# Residue replacements in a nanobody designed against P30636

The target is the protein with UniProt accession P30636.

Target sequence: MSKKLKPFEILEDSCASVCIWLNGEPTAISNRAENLWNKAKYRVATDGAVNEILKRKSFVEWPHIICGDFDSINKQIDTKNAKVVHLPDQDYTDLSKSVQWCLEQKTLTSWEFENIVVLGGLNGRFDHTMSTLSSLIRFVDSQTPVIVLDSRNLVLAVPTGDSNLDVNLEMTTKMCGIIPIVQKETIVSSIGLKYEMENLALEFGKLISTSNEVTTSQVFLKSSSSLIFSIELENWVYKLDSL

Starting nanobody, numbered sequentially along the chain: EVQLVESGGGLVQPGRSLTLSCAASGFTFSSYYYGWYRQAPGKQRELVAAIYSGGKLYADSVKGRFTISRDNAKNSIYLQMNSLRPEDTALYYCATYTRGEWSESGYDYWGQGTQVTVSS

The predicted pose of the binder on its target:
């Protein structure tokens, strides 16, 4: 059965999303990310993100939820009117715990949303970036898509089997990568890429697809394992200036 | 010593077909990544098609018109080019990667090239 993936819906005005501000890396947050945060139906900040949100208080809305383990004295956080959620499990990352909690709100409360958008997690410490990718794979089969975004990148996991990926060609440079990060050989076929694959074996440490390009607004991927798909976002400021 | 020798290029009219051949020698043929590349005048060399362990990769500009294949018994790689267009005019190279982990920039061996010209 084919999965429909619509990762650019998070950039549409009518999309109901949860937005998670994962951590406070200041160079990861763009005007696009700030707008996504402000328009989100539910705003969830991890405790590590609160100081960066405070620095940007003239530009970004306060979180609805502040979550984290809160066991450390360095977590004397002024939460104001945000609901505080204690997520103490040390066996899971902040991202995995935050996503899981949000998904549970669909069944435990009246939360209604179509996507989870994560800000942060692609910059700063590199091991945190790897952890972000691990969490994307962990949630690849969720009914609610999880999408990570920074100033230049939109990143999601693609499940095993057949997937149809909707791409808004106006919002991207079209440069993309298909990364076989699961620790086994991944056989891929595709339609809608500059370099199309027919049962091509990809494997981290052997062959990966970087510097590929989407050529259509509908990209088909067939994969024997979960993949990371990354696509570079268009920067309208540079595009208007670089004629 | 490792050698790749292309053949089958020529002058053809638009809409016609050609088959390029690449004869490989000097190594174990079935274990390697093989690619067809082309370079048109004034342009950078670009990957056209590749084959590895039964899997294939095609540039979208040639998908459905070109087919890569190999014959292990003859140590040969082929590019069947159908419905040729003037923009397919280029020098076509066969290349292989035989060392360690694959690198997009580090093909080990290249043929001399065979010219394909599509014009009325």
């Amino acid at each position: 059965m084919s999965k429909k993936l619509k990762p650019f819906e998070i950039l549409e005005d009518s999309c109901a999303s949860v937005c998670i501000w994962l951590n406070g890396e200041p160079t990861a947050i763009s005007n696009r990310a700030e707008n996504l945060w402000n328009k989100a139906k539910y705003r969830v900040a991890t405790d590590g993100a609160v100081n960066e949100i405070l620095k940007r208080k003239s530009f970004v809305e306060w979180p609805h939820i502040i979550c984290g383990d809160f066991d450390s004295i360095n977590k004397q956080i002024d939460t104001k009117n945000a609901k505080v959620v204690h997520l103490p499990d040390q066996d899971y990352t902040d991202l995995s715990k935050s996503v899981q909690w949000c998904l549970e709100q669909k069944t435990l409360t009246s939360w209604e949303f179509e996507n989870i958008v994560v800000l942060g997690g692609l910059n700063g410490r590199f091991d945190h970036t790897m952890s972000t990718l691990s969490s994307l794979i962990r949630f690849v089969d969720s009914q609610t898509p999880v999408i990570v975004l920074d100033s230049r990148n939109l990143v999601l996991a693609v499940p095993t089997g057949d997937s149809n990926l909707d791409v808004n060609l106006e919002m991207t440079t079209k440069m993309c990568g298909i990364i076989p990060i699961v620790q086994k050989e991944t056989i891929v076929s595709s339609i809608g890429l500059k370099y199309e694959m027919e049962n091509l074996a990809l494997e981290f440490g052997k062959l990966i697809s970087t510097s590929n390009e989407v050529t259509t607004s509908q990209v088909f991927l067939k994969s024997s394992s979960s993949l990371i798909f990354s696509i570079e976002l268009e920067n309208w400021v540079y595009k208007l200036d670089s004629l | 010593e490792v050698q790749l020798v292309e053949s089958g290029g020529g002058l053809v009219q638009p809409g016609r077909s050609l088959t390029l051949s690449c004869a490989a020698s000097g190594f174990t043929f079935s274990s390697y990544y093989y690619g067809w590349y082309r370079q048109a005048p004034g342009k950078q060399r670009e990957l056209v098609a590749a084959i590895y362990s039964g899997g294939k990769l095609y540039a979208d500009s040639v998908k459905g018109r070109f087919t890569i294949s190999r014959d292990n018994a003859k140590n040969s790689i082929y590019l069947q080019m159908n419905s040729l267009r003037p923009e397919d005019t280029a020098l076509y190279y066969c290349a292989t990667y035989t060392r360690g982990e694959w690198s997009e920039s580090g093909y080990d061996y290249w043929g001399q090239g065979t010219q394909v010209t599509v014009s009325s």

All structures and binding effects described here are computed predictions, not experimental measurements.

## Step 1: K56N, L57M, Y58Q and A59T

Four consecutive replacements in the binder's CDR2, K56N, L57M, Y58Q and A59T, give a variant that underperforms the starting design in silico. Together they remove a positive charge and an aromatic ring and make the segment richer in neutral polar groups. Neither design can be placed reliably on the target, so contacts cannot explain the decline. The starting design remains the baseline, the best design so far, on which each new step builds.

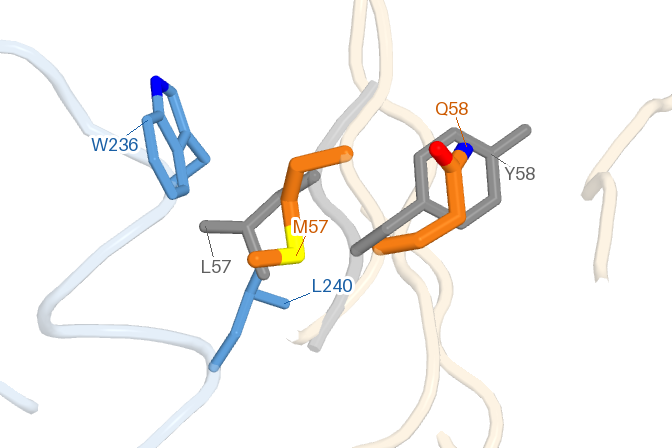
L57M and Y58Q near target Trp236 and Leu240, with the old binder overlaid on the new pose, old side chains in gray, new ones in orange and target residues in blue. Each close-up shows one of several predicted models, with close polar atoms joined by dashes; the text follows the consensus of the predictions, so the two can differ.

## Step 2: Y34M, T98F, S103Y and E104S

With Y34M in CDR1 and T98F, S103Y and E104S in CDR3, the design outperforms the baseline in silico. A defined binding pose emerges where there was none. The new Tyr103 rests against target Tyr195, Thr210, Ser211 and Asn212 and forms hydrogen bonds to the backbone of the last two. Tyrosine suits such a mixed surface because it combines a broad ring with a polar hydroxyl.

Binder Met34, Phe98 and Ser104 make no persistent target contact, but they may shape the loops, so the gain cannot be assigned to Tyr103 alone. All four replacements are carried forward.

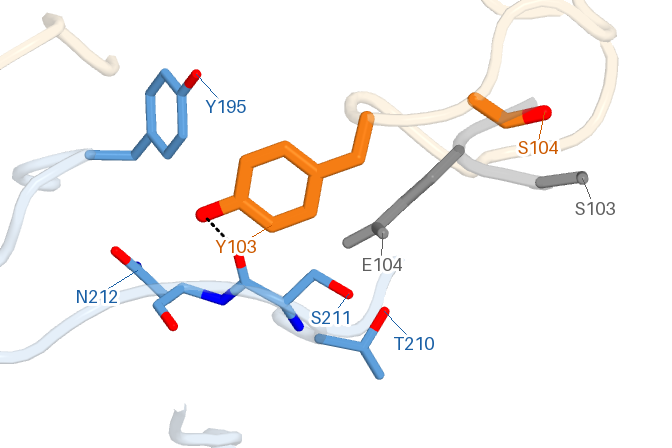
S103Y and E104S with target Tyr195, Thr210, Ser211 and Asn212, the old binder overlaid on the new pose.

## Step 3: K56Y and L57R

The CDR2 pair K56Y and L57R underperforms the baseline in silico by a wide margin. In the baseline, binder Lys56 forms a backbone-to-backbone hydrogen bond with target Glu198, while binder Leu57 lies against target Tyr195 and Leu200. The variant has no dependable pose. A plausible cause is that charged arginine fits poorly on a hydrophobic patch, although the tyrosine at position 56 may also contribute. Neither replacement is kept.

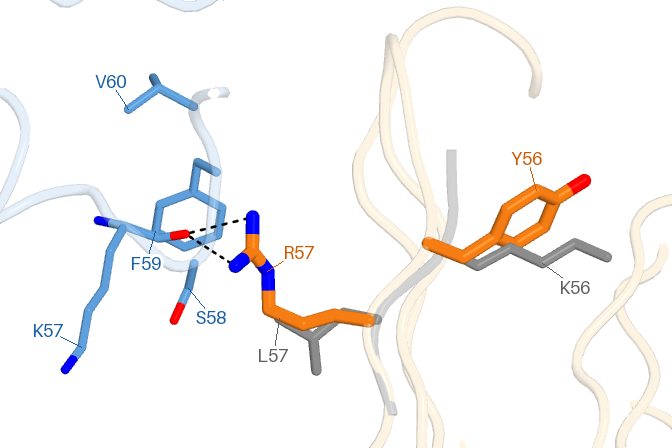
K56Y and L57R with target Lys57, Ser58, Phe59 and Val60, the old binder overlaid on the new pose.

## Step 4: S53E and S61E

Introducing two glutamates, S53E in CDR2 and S61E in the framework, yields a design that outperforms the baseline in silico. The contacts do not account for this. Neither original serine engages the target consistently, nor does the new Glu61, and binder Glu53 approaches target Glu185, a normally unfavorable pairing of like charges. Binder Tyr103 also loses its hydrogen bond to the backbone of target Ser211. Both glutamates enter the baseline, with their separate effects unresolved.

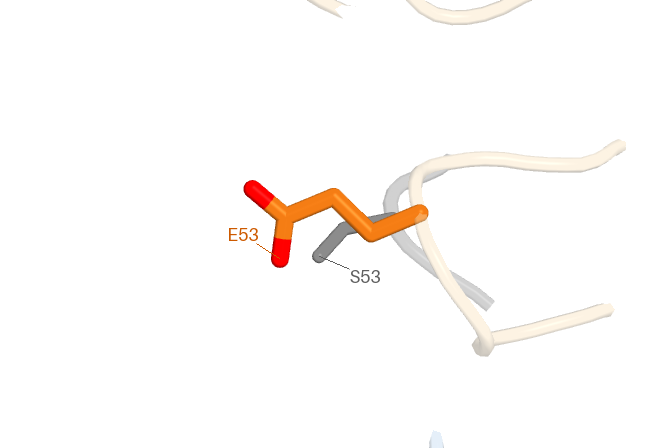
S53E, with no target residue near enough to be drawn.

## Step 5: R99S and Y103T

R99S and Y103T shorten two CDR3 side chains, and the variant performs on a par with the baseline in silico. Binder Ser99 settles against target Lys206, which the arginine only grazes. Binder Thr103 gives up the tyrosine's broad contact and merely brushes target Thr210 and Ser211.

Elsewhere, binder Gly100 gains a backbone hydrogen bond with target Ile208, and binder Trp102 meets target Tyr195 and Met197, but binder Tyr33 loses its hydrogen bond to the backbone of target Ala201. These gains and losses may offset one another. The baseline is unchanged.

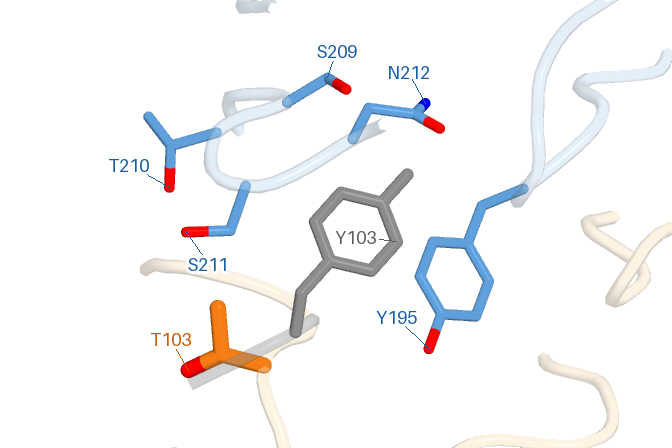
Y103T with target Tyr195 and Ser209 through Asn212.

## Step 6: A50V, R99T and E101S

The combination of A50V in CDR2 with R99T and E101S in CDR3 outperforms the baseline in silico. Binder Ser101 preserves the glutamate's packing and hydrogen bonding with target Thr210, though not its packing against Ile208. Binder Thr99, like the arginine before it, skims target Lys206, and it also reaches Gly205.

Binder Gly100 again gains a backbone hydrogen bond with target Ile208, and binder Trp102 again meets target Tyr195 and Met197, suggesting that shorter side chains let the loop settle differently. Similar gains accompany no net improvement in step 5, however, and position 50 may matter even though neither alanine nor valine there holds a target contact. All three replacements are retained.

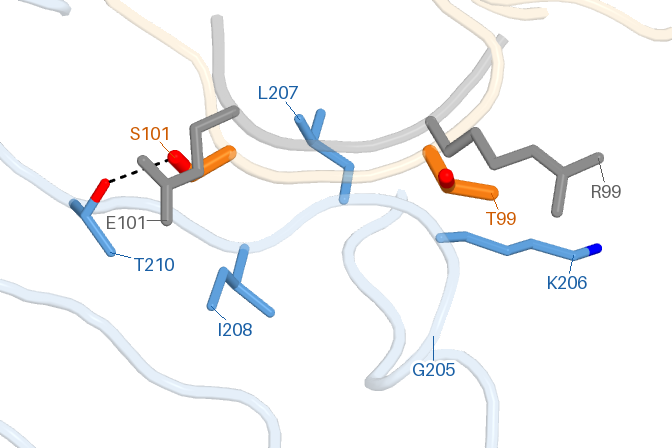
R99T and E101S with target Gly205, Lys206, Leu207, Ile208 and Thr210.

## Step 7: L57V

On its own, the CDR2 replacement L57V severely underperforms in silico. Binder Leu57 in the baseline nestles among target Tyr195, Met197 and Leu200, and with valine the pose becomes uncertain. Valine is still hydrophobic, but it is one carbon shorter and branches closer to the backbone. The patch therefore appears to need a particular reach and shape as well as nonpolar character. Leucine stays.

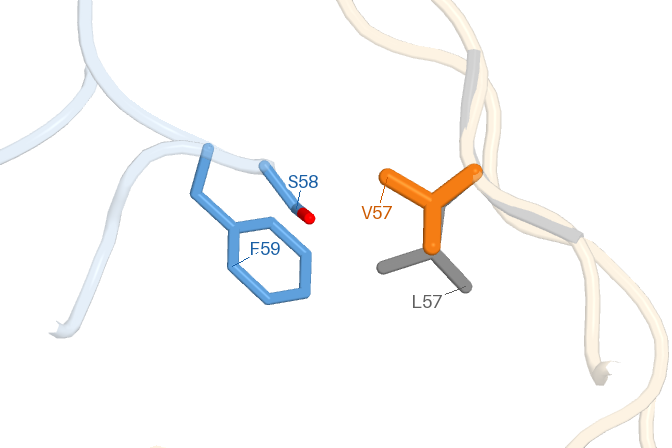
L57V with target Ser58 and Phe59, the old binder overlaid on the new pose.

## Step 8: G54K

G54K, in CDR2, leaves performance in silico essentially unchanged. Lysine could in principle pair with the nearby target Glu198, yet it makes only the same glancing contact as glycine and forms no salt bridge. Binder Trp102 and Tyr103 gain hydrogen bonds to target Thr210, and the tyrosine also packs there, without evident benefit. The replacement is not adopted.

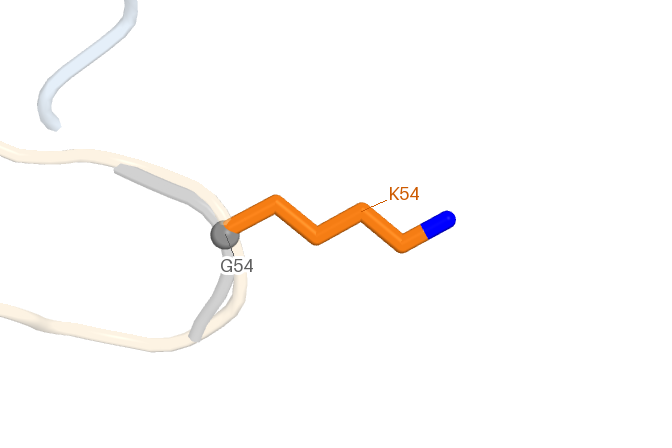
G54K, with no target residue within drawing distance.

## Step 9: G54K and Y103V

Pairing G54K with the CDR3 replacement Y103V roughly matches the baseline in silico. Binder Lys54 again only grazes target Glu198. Binder Tyr103 has no lasting target contact in this baseline, and neither does the valine, which may explain why the ring is dispensable.

Other contacts shift. Binder Gly100 and Ser101 lose their hydrogen bonds to the target, binder Tyr97 and Trp102 engage target Lys206, and binder Asp60 comes near the like charge of target Glu196. The result suggests that CDR3 tolerates more than one arrangement. The baseline stands.

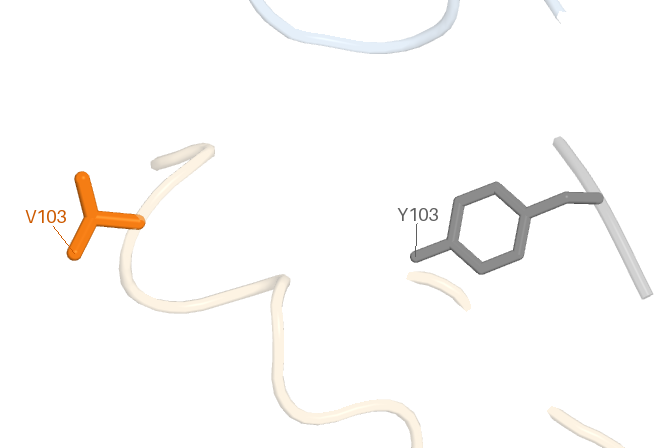
Y103V, with the old binder overlaid on the new pose and no target residue close enough to show.

## Step 10: G54K and A59V

When G54K accompanies a second CDR2 replacement, A59V, the design is level with the baseline in silico. Binder Ala59 contacts target Tyr195, and the larger valine extends that packing to Lys194, while binder position 54 stays in marginal contact with target Glu198.

Binder Tyr33 and Tyr103 gain contacts with target Leu200 and Tyr195, respectively. In possible compensation, binder Tyr97, Gly100 and Trp102 lose theirs with target Leu207, Ile208 and Met197. This variant is set aside.

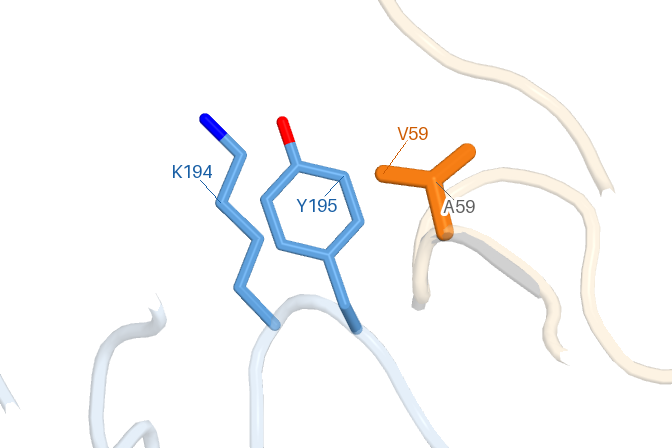
A59V with target Lys194 and Tyr195.

## Step 11: A59V and Y103V

Together, A59V in CDR2 and Y103V in CDR3 outperform the baseline in silico. Binder Val59 spans target Lys194 and Tyr195, where alanine reaches only the tyrosine. Its extra methyl groups offer nonpolar surface suited to an aromatic ring and to the aliphatic stem of a lysine. Binder position 103 stays out of regular contact, and binder Trp102 loses its packing against target Asn212.

The wider packing at position 59 is a plausible source of the gain, but neither replacement is tested alone, and each is neutral alongside G54K. Both pass into the baseline.

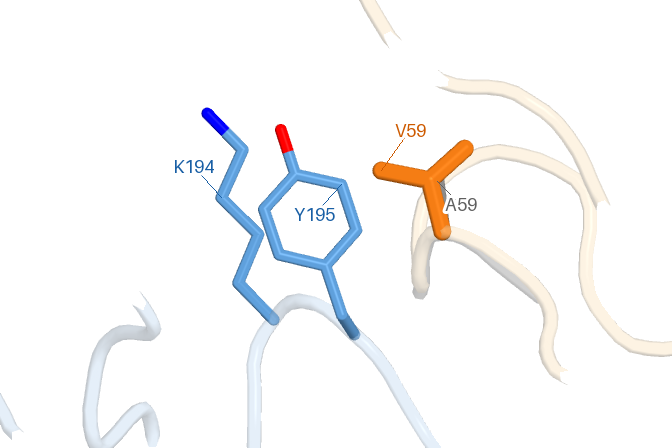
A59V beside target Lys194 and Tyr195.

## Step 12: K63R

The framework replacement K63R performs about as well as the baseline in silico. Arginine reproduces the lysine's packing and salt bridge with target Glu196, so either long, positive side chain appears to serve. Binder Leu57 gains contact with target Glu196, binder Tyr97 and Trp102 gain hydrogen bonds to the target backbone, and binder Glu53 no longer sits close to target Glu185. None of this brings a clear advantage, and lysine is kept.

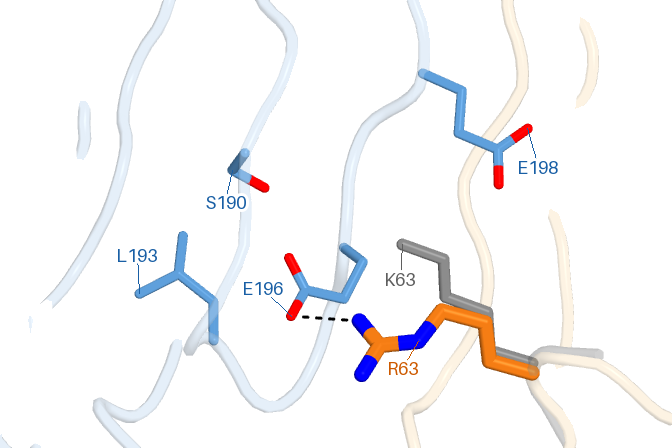
K63R with target Ser190, Leu193, Glu196 and Glu198.

## Step 13: L57W

With L57W in CDR2, the design underperforms the baseline sharply in silico. The leucine's fit against target Tyr195, Met197 and Leu200 gives way to a complex that cannot be modelled with confidence. Tryptophan offers ample hydrophobic surface, but its rigid double ring is probably too bulky. Taken with L57V, this points to a narrow tolerance for size and shape. The replacement is discarded.

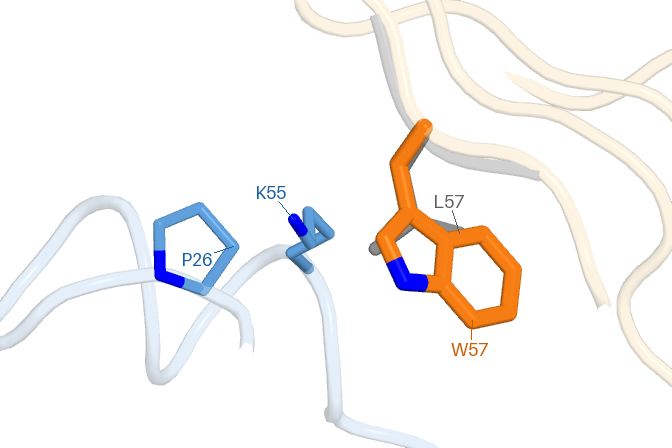
L57W with target Pro26 and Lys55, the old binder overlaid on the new pose.

## Step 14: V50A

V50A restores the original CDR2 residue and underperforms the baseline in silico. Neither side chain contacts the target consistently, and the one new interaction, a salt bridge from binder Lys63 to target Glu198, does not explain a loss. This isolated reversal shows that Val50 contributes in the present background, perhaps by filling space within the nanobody and supporting its binding face. Valine is retained.

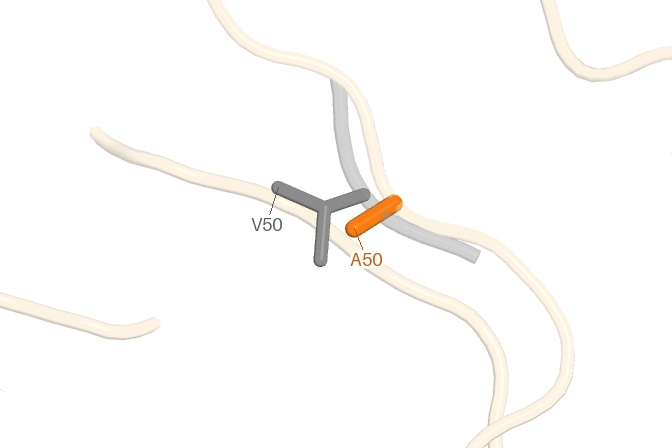
V50A, with no target residue near enough to appear.

## The resulting design and what the predictions favor

The best design is that of step 11, which far outperforms the starting nanobody in silico and has a confidently predicted interface. Relative to the start, it carries Y34M, A50V, S53E, A59V, S61E, T98F, R99T, E101S, S103V and E104S.

Final sequence: EVQLVESGGGLVQPGRSLTLSCAASGFTFSSYYMGWYRQAPGKQRELVAVIYEGGKLYVDEVKGRFTISRDNAKNSIYLQMNSLRPEDTALYYCATYFTGSWVSSGYDYWGQGTQVTVSS

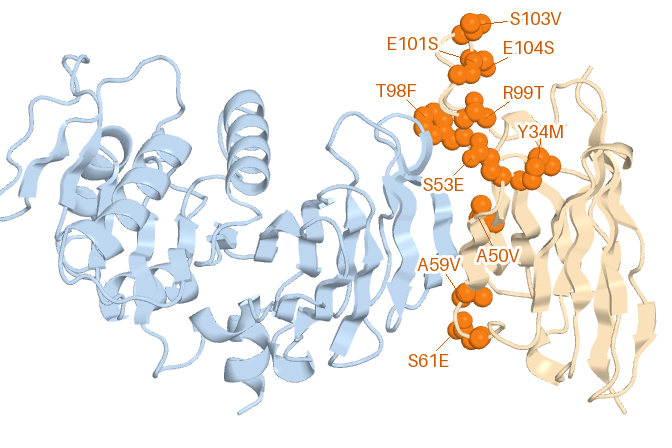
The whole final complex, with the target in pale blue, the binder in pale orange and side chains that differ from the start as orange spheres.

The predictions favor a binder that lays CDR2 and the adjoining framework along the target segment from Lys194 to Ala201. Binder Lys56, Tyr58 and Asp60 form backbone hydrogen bonds with target Glu198, Glu196 and Lys194, respectively, much as neighboring β-strands do. Binder Leu57 fits against target Tyr195, Met197 and Leu200, and binder Leu47 and Val59 add aliphatic packing on the same tyrosine. Binder Tyr33 and Tyr52 engage target Ala201, with the former also covering Leu207, and lysine or arginine at binder position 63 pairs with target Glu196.

Away from these contacts, valine is favored over alanine at binder position 50. CDR3 accepts small side chains at positions 99, 101 and 103, and its shifting contacts are a poor guide to predicted binding. Lysine at binder position 54 offers no evident benefit. Above all, the predictions favor keeping leucine at binder position 57: every variant that replaces it underperforms, and both the shorter valine and the bulkier tryptophan are enough on their own to lose the modelled pose.